The target was a DinB-like domain-containing protein from Flavobacterium sp. LC2016-01.

Target sequence: MHQIIQLTFSYLNKPLMNQYLEKLQQSRDALHEMTDGLSVEQYNYIPEGYQNNIIWNMGHIITVSERILSKNSDFIAPVHNFDTELFGKNKKPEKPLSREDIDLVRNALLQTVSAFQESKGIEESKTMEISAGNQKITVGVLQFVLFHENVHYKTIEKMLQLVKMNK

Starting minibinder: SADLEGMTDDERDMYRIAMYFAAMDAYVYVEKLKKSGDEEAQKLGEELEKALDALEDELLDAIDNRGF

Computed backbone of the complex, before any changes:
Amino acid sequence: MHQIIQLTFSYLNKPLMNQYLEKLQQSRDALHEMTDGLSVEQYNYIPEGYQNNIIWNMGHIITVSERILSKNSDFIAPVHNFDTELFGKNKKPEKPLSREDIDLVRNALLQTVSAFQESKGIEESKTMEISAGNQKITVGVLQFVLFHENVHYKTIEKMLQLVKMNK
Amino acid sequence: SADLEGMTDDERDMYRIAMYFAAMDAYVYVEKLKKSGDEEAQKLGEELEKALDALEDELLDAIDNRGF
């Protein structure tokens, strides 16, 4: 039995949007801090059971969040000096990133929220649709960015434990 | 493996995502309870927050690494 289920979620008001932006900045700061001091090899290590690594997830967070914001708001993404096509949804690491590229990604991680604020913000009513099979959800843009952030934040935390335990 | 009449892994993930967004919206009521002048309401807000945090952690664990 197939059925189409369409669910809608959205921001309630501007104070809640500011709360989501604060949470996003806190996540970016935490990711930057918890990955500080890793070696190039640790950033690039693909743990058993995974198809990517810590640095890929960091680049993916940046790339997807900024693409979603640019597509669904007046956000103007910062220009990055690394190849964002490496971190697309269906991509995976093919070569280790250099220390220089890692540092560019780490710096970019910290720039998304301030760039969004400089773009005079997202309208509170902006929504987007996500779907899988015949299921559809309409959600607030910033809610989805935070959801996506939290999925990959948790992945990075797990990878960190594995990388430090296998030293 | 899924069939056409059962719930696929993708459909289960979509319902988990929907529950995650419902939990995010429920935090509005947590904040209202915690900011009330009533001590009993403040305690309820704190208990609800803990339950929502636990639910979010379970949902994120269940959706982990599924193409996002």
């Amino acid at each position: 039995m197939h059925q189409i289920i369409q669910l809608t979620f959205s921001y309630l008001n501007k104070p809640l949007m500011n709360q989501y932006l604060e949470k996003l900045q806190q996540s970016r700061d935490a990711l930057h801090e918890m990955t500080d001091g890793l070696s190039v090899e640790q950033y690039n290590y693909i743990p058993e059971g995974y198809q990517n690594n810590i640095i890929w997830n960091m680049g993916h967070i940046i790339t997807v969040s900024e693409r979603i914001l640019s597509k669904n708001s007046d956000f103007i993404a910062p220009v990055h000096n690394f190849d964002t096509e490496l971190f697309g949804k269906n991509k995976k690491p093919e070569k280790p990133l250099s220390r220089e590229d890692i540092d560019l990604v780490r710096n970019a991680l910290l720039q998304t929220v301030s760039a969004f604020q400089e773009s005079k913000g997202i309208e509170e009513s902006k929504t987007m649709e996500i779907s899988a099979g015949n299921q559809k959800i309409t959600v607030g843009v910033l809610q989805f960015v935070l959801f996506h952030e939290n999925v990959h934040y948790k992945t990075i935390e797990k990878m960190l434990q594995l990388v430090k335990m296998n030293k | 493996s899924a069939d056409l009449e059962g719930m696929t892994d993708d459909e289960r993930d979509m319902y988990r995502i929907a529950m995650y967004f419902a939990a995010m919206d429920a935090y509005v009521y947590v904040e209202k309870l915690k900011k009330s002048g009533d001590e009993e309401a403040q305690k309820l807000g704190e208990e609800l927050e803990k339950a929502l945090d636990a639910l979010e952690d379970e949902l994120l664990d269940a959706i982990d690494n599924r193409g996002f």

All structures and outcomes here came from computational prediction, not measurement, and real binding may differ.

The first mutant was K32E+I63L. The binder's K32, in its first helix, had no lasting hold on the target, while I63, in its tail loop, rested against the target's F147. The pair was predicted to stabilize the complex and became the baseline. In a shifted pose, E32 hydrogen-bonded to the target's Q19, despite lying near the like-charged target residue E22, and L63 reached H148 and V151 as well as F147. Either the polar link or the broader nonpolar contact could have helped.

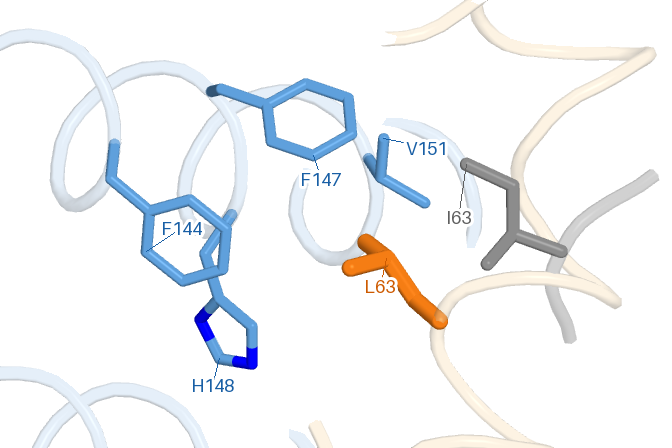
I63L with the old binder laid onto the new pose, showing the old side chain in gray, the new one in orange and the target's F144, F147, H148 and V151 in blue. Each close-up shows one of several predicted models, with close polar atoms joined by dashes; only those that persist from model to model count as bonds in the text.

E32W put a large aromatic ring in place of the glutamate bonded to the target's Q19. Predicted stability was essentially unchanged, so E32 stayed. The tryptophan found no regular partner, but the binder moved and its D61 formed a salt bridge with the target's K158. The Q19 bond may have been dispensable, or its loss offset.

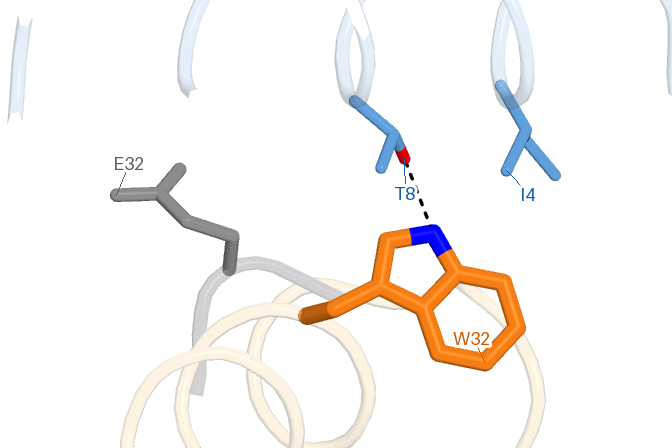
E32W near the target's I4 and T8, with the old binder laid onto the new pose.

L63N+D64F changed neighbors in the tail. L63 had lain against the target's F147, H148 and V151, whereas D64 had no consistent contact. This mutant was predicted to destabilize the complex severely. It had no reliable pose, so new contacts could not be read. A polar asparagine would plausibly suit that largely nonpolar patch poorly, but the added phenylalanine could also have been responsible.

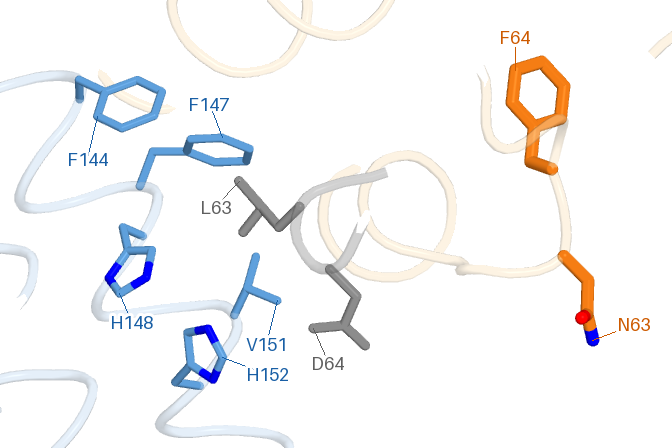
L63N+D64F laid onto the earlier design's pose, beside the target's F147, H148, V151 and H152.

V28K introduced a long, charged side chain where a first-helix valine had touched the target's Q19 and Y20. The prediction showed no real change in stability, and the mutation was not kept. The binder adopted a different pose, with K28 against the target's F9, so the tie said little about how lysine would fit the original site.

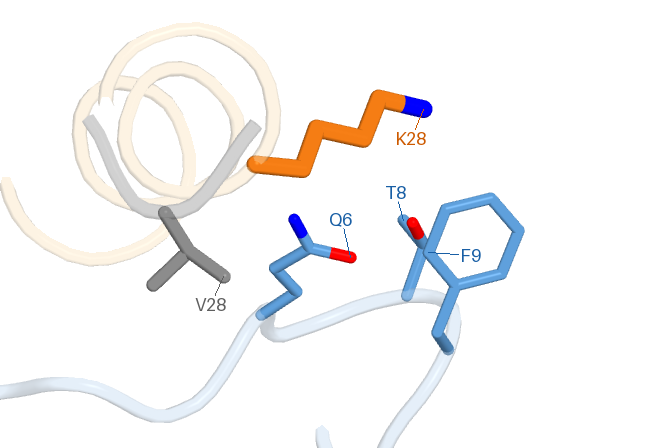
V28K with the target's Q6, T8 and F9, the old binder laid onto the new pose.

A26I enlarged a first-helix alanine that only grazed the target's L12. It was predicted to destabilize the complex. The isoleucine gained no lasting contact, and as the binder shifted, its E32 no longer nestled against the target's Q19. The added bulk may have disturbed how the helix sat while offering nothing in return.

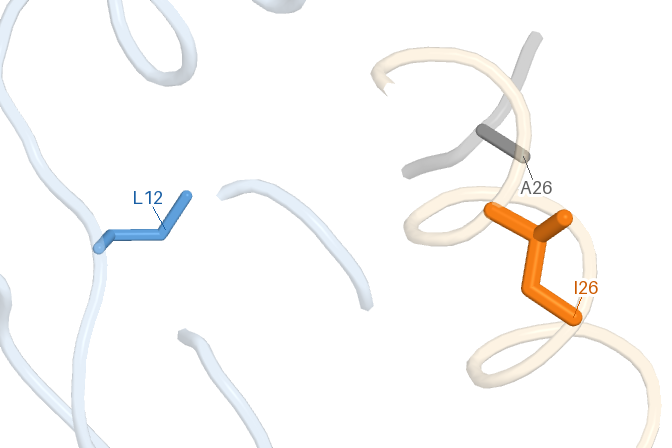
A26I next to the target's L12.

Next came N65P, at a tail asparagine with no regular partner on the target. The proline was predicted to stabilize the complex and joined the baseline. It merely brushed the target's V151, H152 and T155, but the pose adjusted: the binder's L60 met N150, its D61 formed a salt bridge with K158, and its G67 made a backbone hydrogen bond to K89. Proline restricts backbone rotation, so it may have held the tail in a shape that suited this surface.

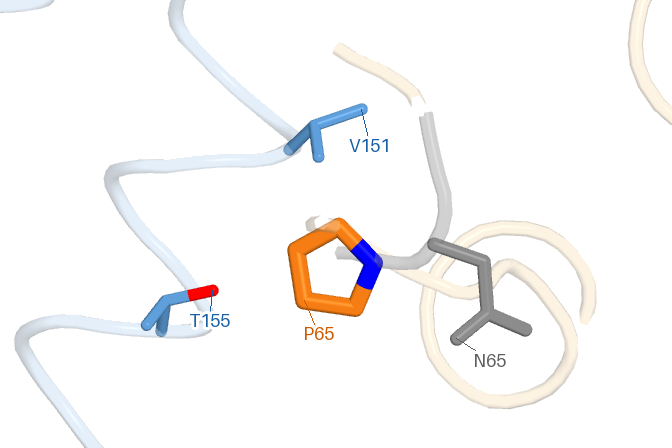
N65P by the target's V151 and T155, with the old binder laid onto the new pose.

M24I altered a first-helix methionine that lay among the target's Y20, Q143 and L146. The result was a large predicted destabilization. Of those partners, isoleucine kept only the tyrosine. Methionine is long and flexible, and the shorter isoleucine, branched close to the backbone, probably could not reach across the same site.

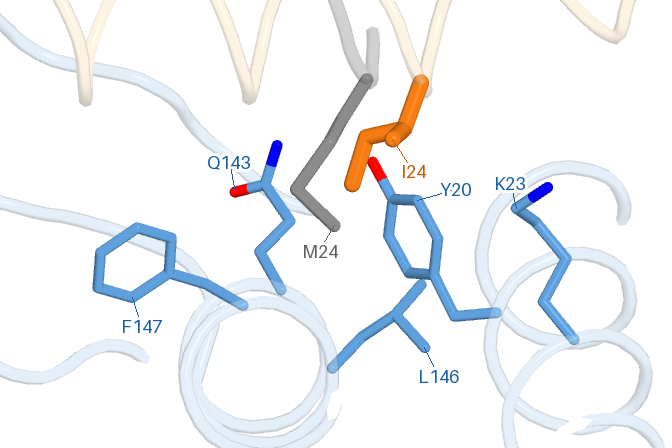
M24I among the target's Y20, K23, Q143, L146 and F147.

In L60F, the residue exchanged was a second-helix leucine touching the target's N150, V151 and K154. The complex was predicted to be much less stable. F60 kept those partners and added F147, yet on the binder's other helix, D25 lost its hydrogen bond to the target's Q143. The rigid ring may have been too bulky to let both helices settle, in which case fit mattered more than added contact.

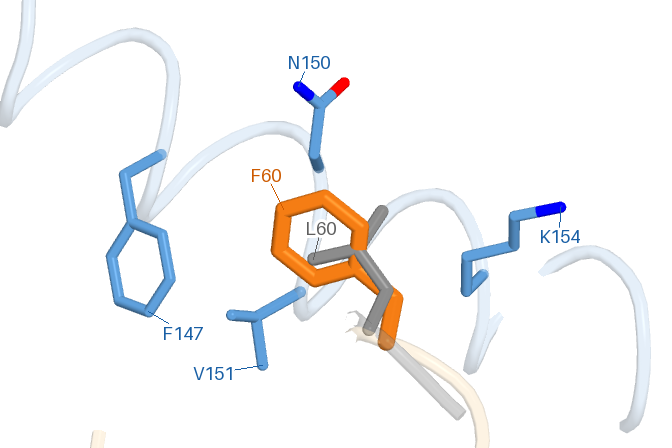
L60F with the target's F147, N150, V151 and K154.

M14I+P65E changed both ends of the binder. M14 had rested on the target's S131, A132, Q135 and I137, and P65 had skimmed V151, H152 and T155. Together the mutations were predicted to destabilize the complex sharply. I14 retained just A132 and I137, E65 made no lasting contact, and the shifted tail lost its backbone bond to the target's K89. Shorter reach at 14 and a looser tail were both plausible causes.

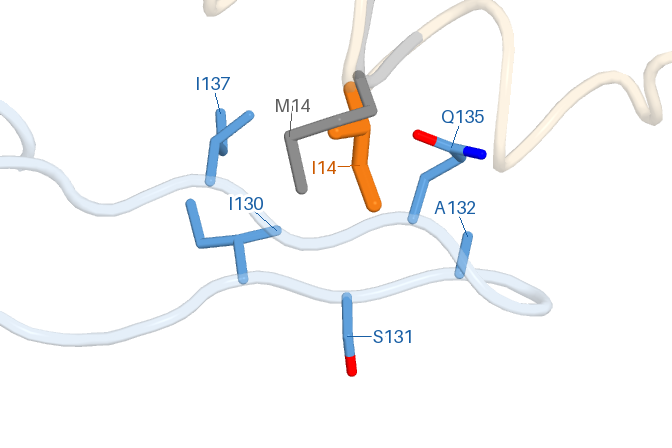
M14I beside the target's I130, S131, A132, Q135 and I137, with the old binder laid onto the new pose.

Y20F removed the hydroxyl from the binder's own Y20, a first-helix residue that leaned on the target's F147 and hydrogen-bonded to N150. This was predicted to destabilize the complex. The phenylalanine still touched both residues but could not form the bond, which suggested that the hydroxyl was useful where a nonpolar surface met a polar one.

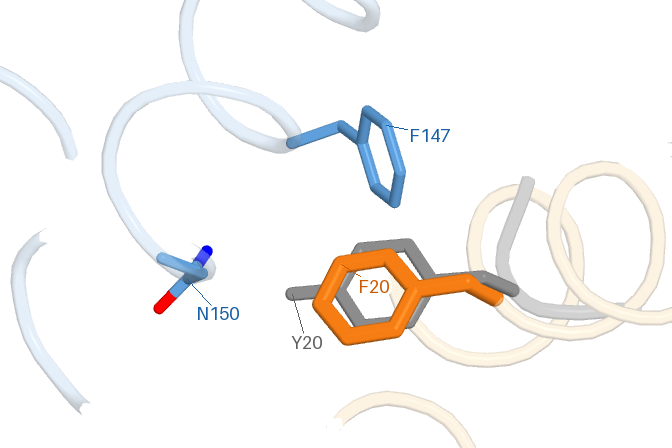
The binder's Y20F against the target's F147 and N150.

F68Y added a hydroxyl to the binder's terminal residue, which touched the target's F147 and V151 and made backbone hydrogen bonds with H60 and H148. Predicted stability fell. The backbone bonds and the F147 contact survived, but the V151 contact did not. With no new bond to compensate, the polar tip may have nudged the ring out of its preferred position.

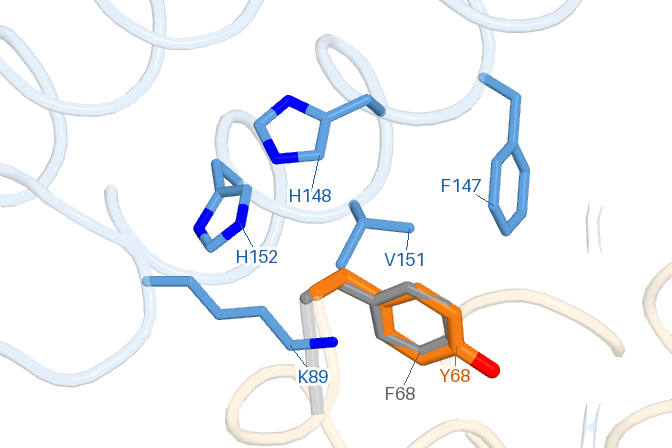
F68Y with the target's K89, F147, H148, V151 and H152.

D10H+M24K paired mutations in the first helix, where D10 lightly touched the target's A132 and M24 sat against its Y20, Q143 and L146. The mutant was predicted to destabilize the complex greatly. Neither new residue held a contact, and the bond from the binder's D25 to Q143 disappeared. Lysine has methionine's reach, but its charge probably suited this partly nonpolar site badly. That agreed with the sensitivity seen in M24I, although D10H may have contributed.

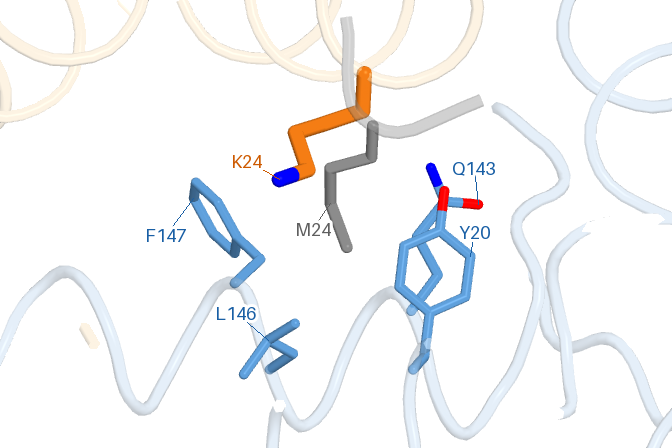
M24K near the target's Y20, Q143, L146 and F147.

Y20W+D25W placed tryptophans at hydrogen-bonding positions. The binder's Y20 had touched the target's F147 and bonded to N150, while D25 had bonded to the target's Y20 and Q143. A steep loss of stability was predicted. W20 lay against L146 and F147, and W25 against L12, but those hydrogen bonds were gone, and the binder's M24 lost touch with Q143 and L146. The large rings apparently displaced well-matched interactions, though the blame could not be divided between them.

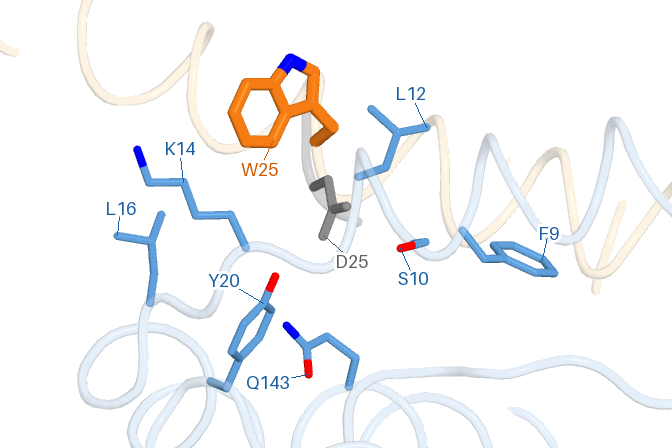
D25W with target residues including F9, L12, L16, Y20 and Q143.

I17V trimmed a methyl group from a first-helix isoleucine resting on the target's F147. It was predicted to stabilize the complex and was carried into the baseline. Valine kept the F147 contact, while the binder's F21 lost its contact with the target's I137. A smaller side chain may have eased crowding, but the contacts did not explain the gain.

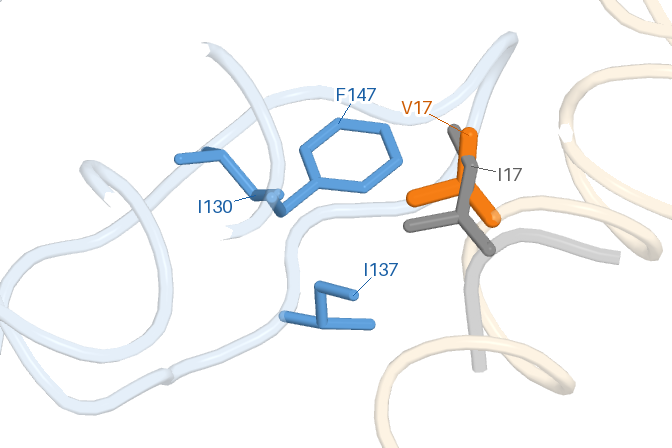
I17V with the target's I130, I137 and F147.

A51E added a charge at a second-helix position that did not engage the target. The complex was predicted to become less stable. The glutamate made no contact either, although the pose moved. Any effect was presumably indirect, perhaps through the binder's own fold.

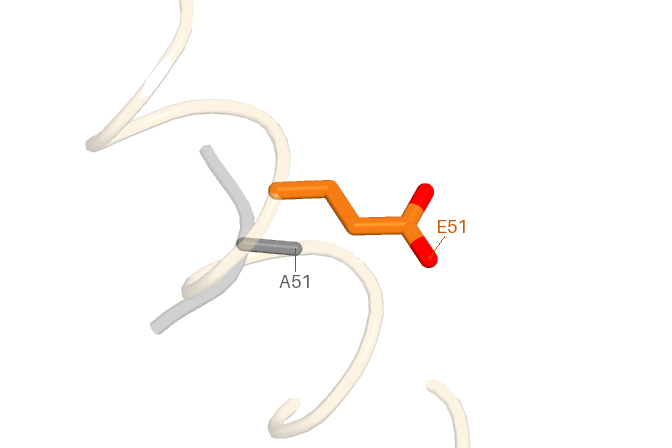
A51E, with no target residue near enough to be drawn.

D25P replaced the first-helix aspartate that hydrogen-bonded to the target's Q143. It was predicted to destabilize the complex strongly. Proline found no partner, and the neighboring binder residue M24 came away from the target's Y20, Q143 and L146. Lacking a backbone NH, proline tends to distort a helix, so it probably cost both the polar bond and the packing next door.

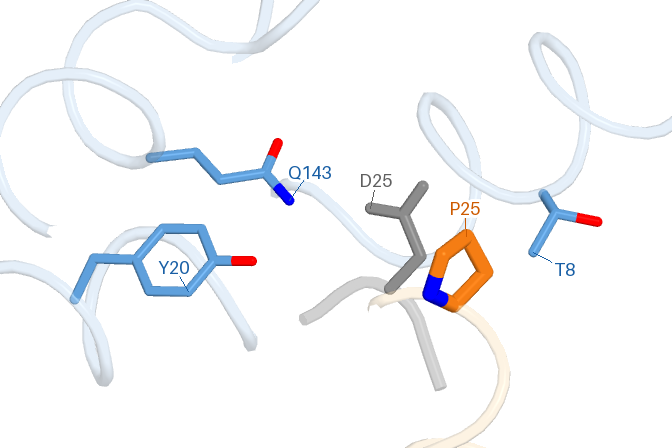
D25P near the target's T8, Y20 and Q143.

L63I restored the original tail residue in place of a leucine that by now touched only the target's F147. Predicted stability stayed about level, and the baseline kept leucine. Isoleucine met the same ring, while the binder's F68 traded contact with the target's V151 for F144. In this background, either branched nonpolar side chain seemed adequate.

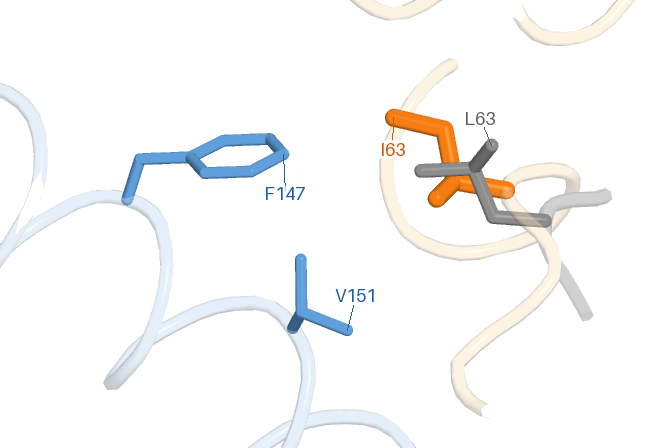
L63I beside the target's F147 and V151.

D25N+E31M removed negative charges from the first helix, where D25 had hydrogen-bonded to the target's Q143 and E31 to Q19. The combination was predicted to destabilize the complex. N25 preserved the Q143 bond, M31 touched Q19 without bonding to it, and the binder's M24 lost the target's L146. The missing Q19 bond or a weaker bond from neutral asparagine could have accounted for the decline.

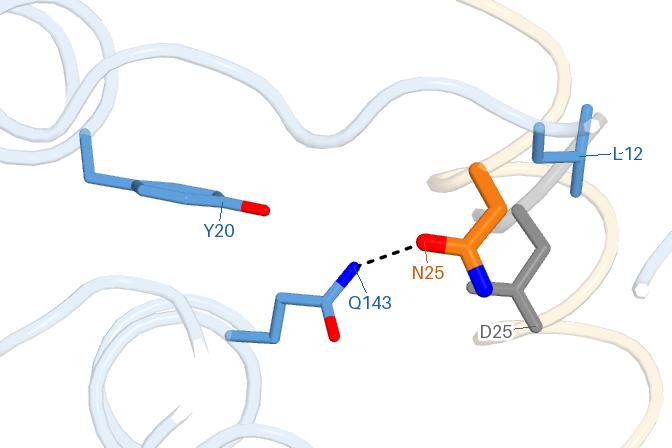
D25N with the target's L12, Y20 and Q143.

D25P+K43A again replaced the aspartate bonded to the target's Q143, this time along with a second-helix lysine that had no regular target contact. The predicted destabilization was large. Neither new residue engaged the target, and the binder's F21 lost contact with the target's I130. Since D25P alone had done comparable harm, the proline was probably sufficient, and K43A offered no evident rescue.

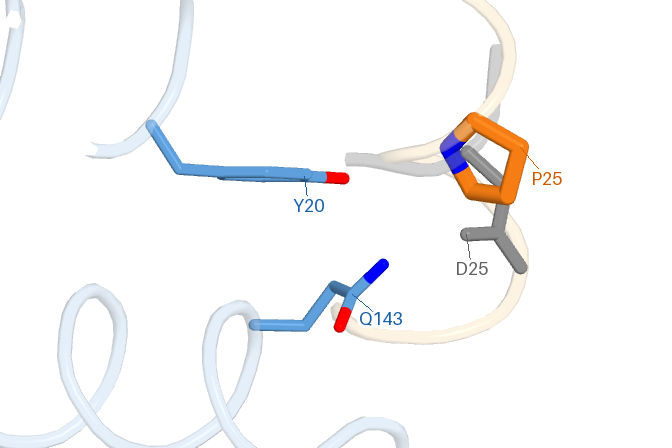
D25P by the target's Y20 and Q143.

The best design overall was the baseline carrying I17V, K32E, I63L and N65P. It was predicted to form a much more stable complex than the starting binder, with a confidently modelled interface.

Final minibinder: SADLEGMTDDERDMYRVAMYFAAMDAYVYVEELKKSGDEEAQKLGEELEKALDALEDELLDALDPRGF

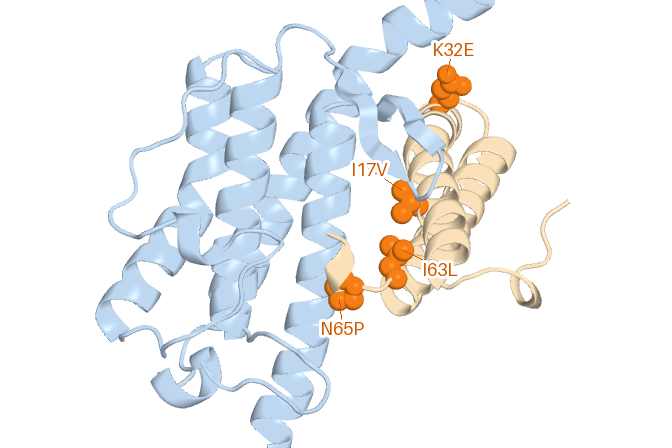
The whole final complex, with the target in pale blue, the binder in pale orange and the side chains that differ from the start as orange spheres.

The predictions favored a binder that surrounded the target's F147 with well-fitting nonpolar side chains: a compact valine at 17, aromatic rings at 20 and 21, leucine or isoleucine at 63, and phenylalanine at 68. The binder's F21 also reached the target's I130, V139, Q143 and F144, though it was never varied. Position 24 did best with a long, flexible, uncharged methionine against the target's Y20, Q143 and L146, and position 60 with leucine against N150, V151 and K154.

Around that core, the favored design placed polar groups where they had partners. The binder's Y20 bonded to the target's N150, D25 to Q143 and E31 to Q19, while the binder's D57 and D61 formed salt bridges with the target's K154 and K158. Proline at 65 seemed to help arrange a tail whose backbone bonded to the target's H60, K89 and H148.

The predictions argued against proline at helical position 25, branching and probably charge at 24, added bulk at 26 or 60, and removing the hydroxyl at 20 or adding one at 68. Even a charge at 51, away from the interface, was disfavored. On this target, side chains that fitted their sites and preserved nearby hydrogen bonds were generally predicted to do better than larger replacements.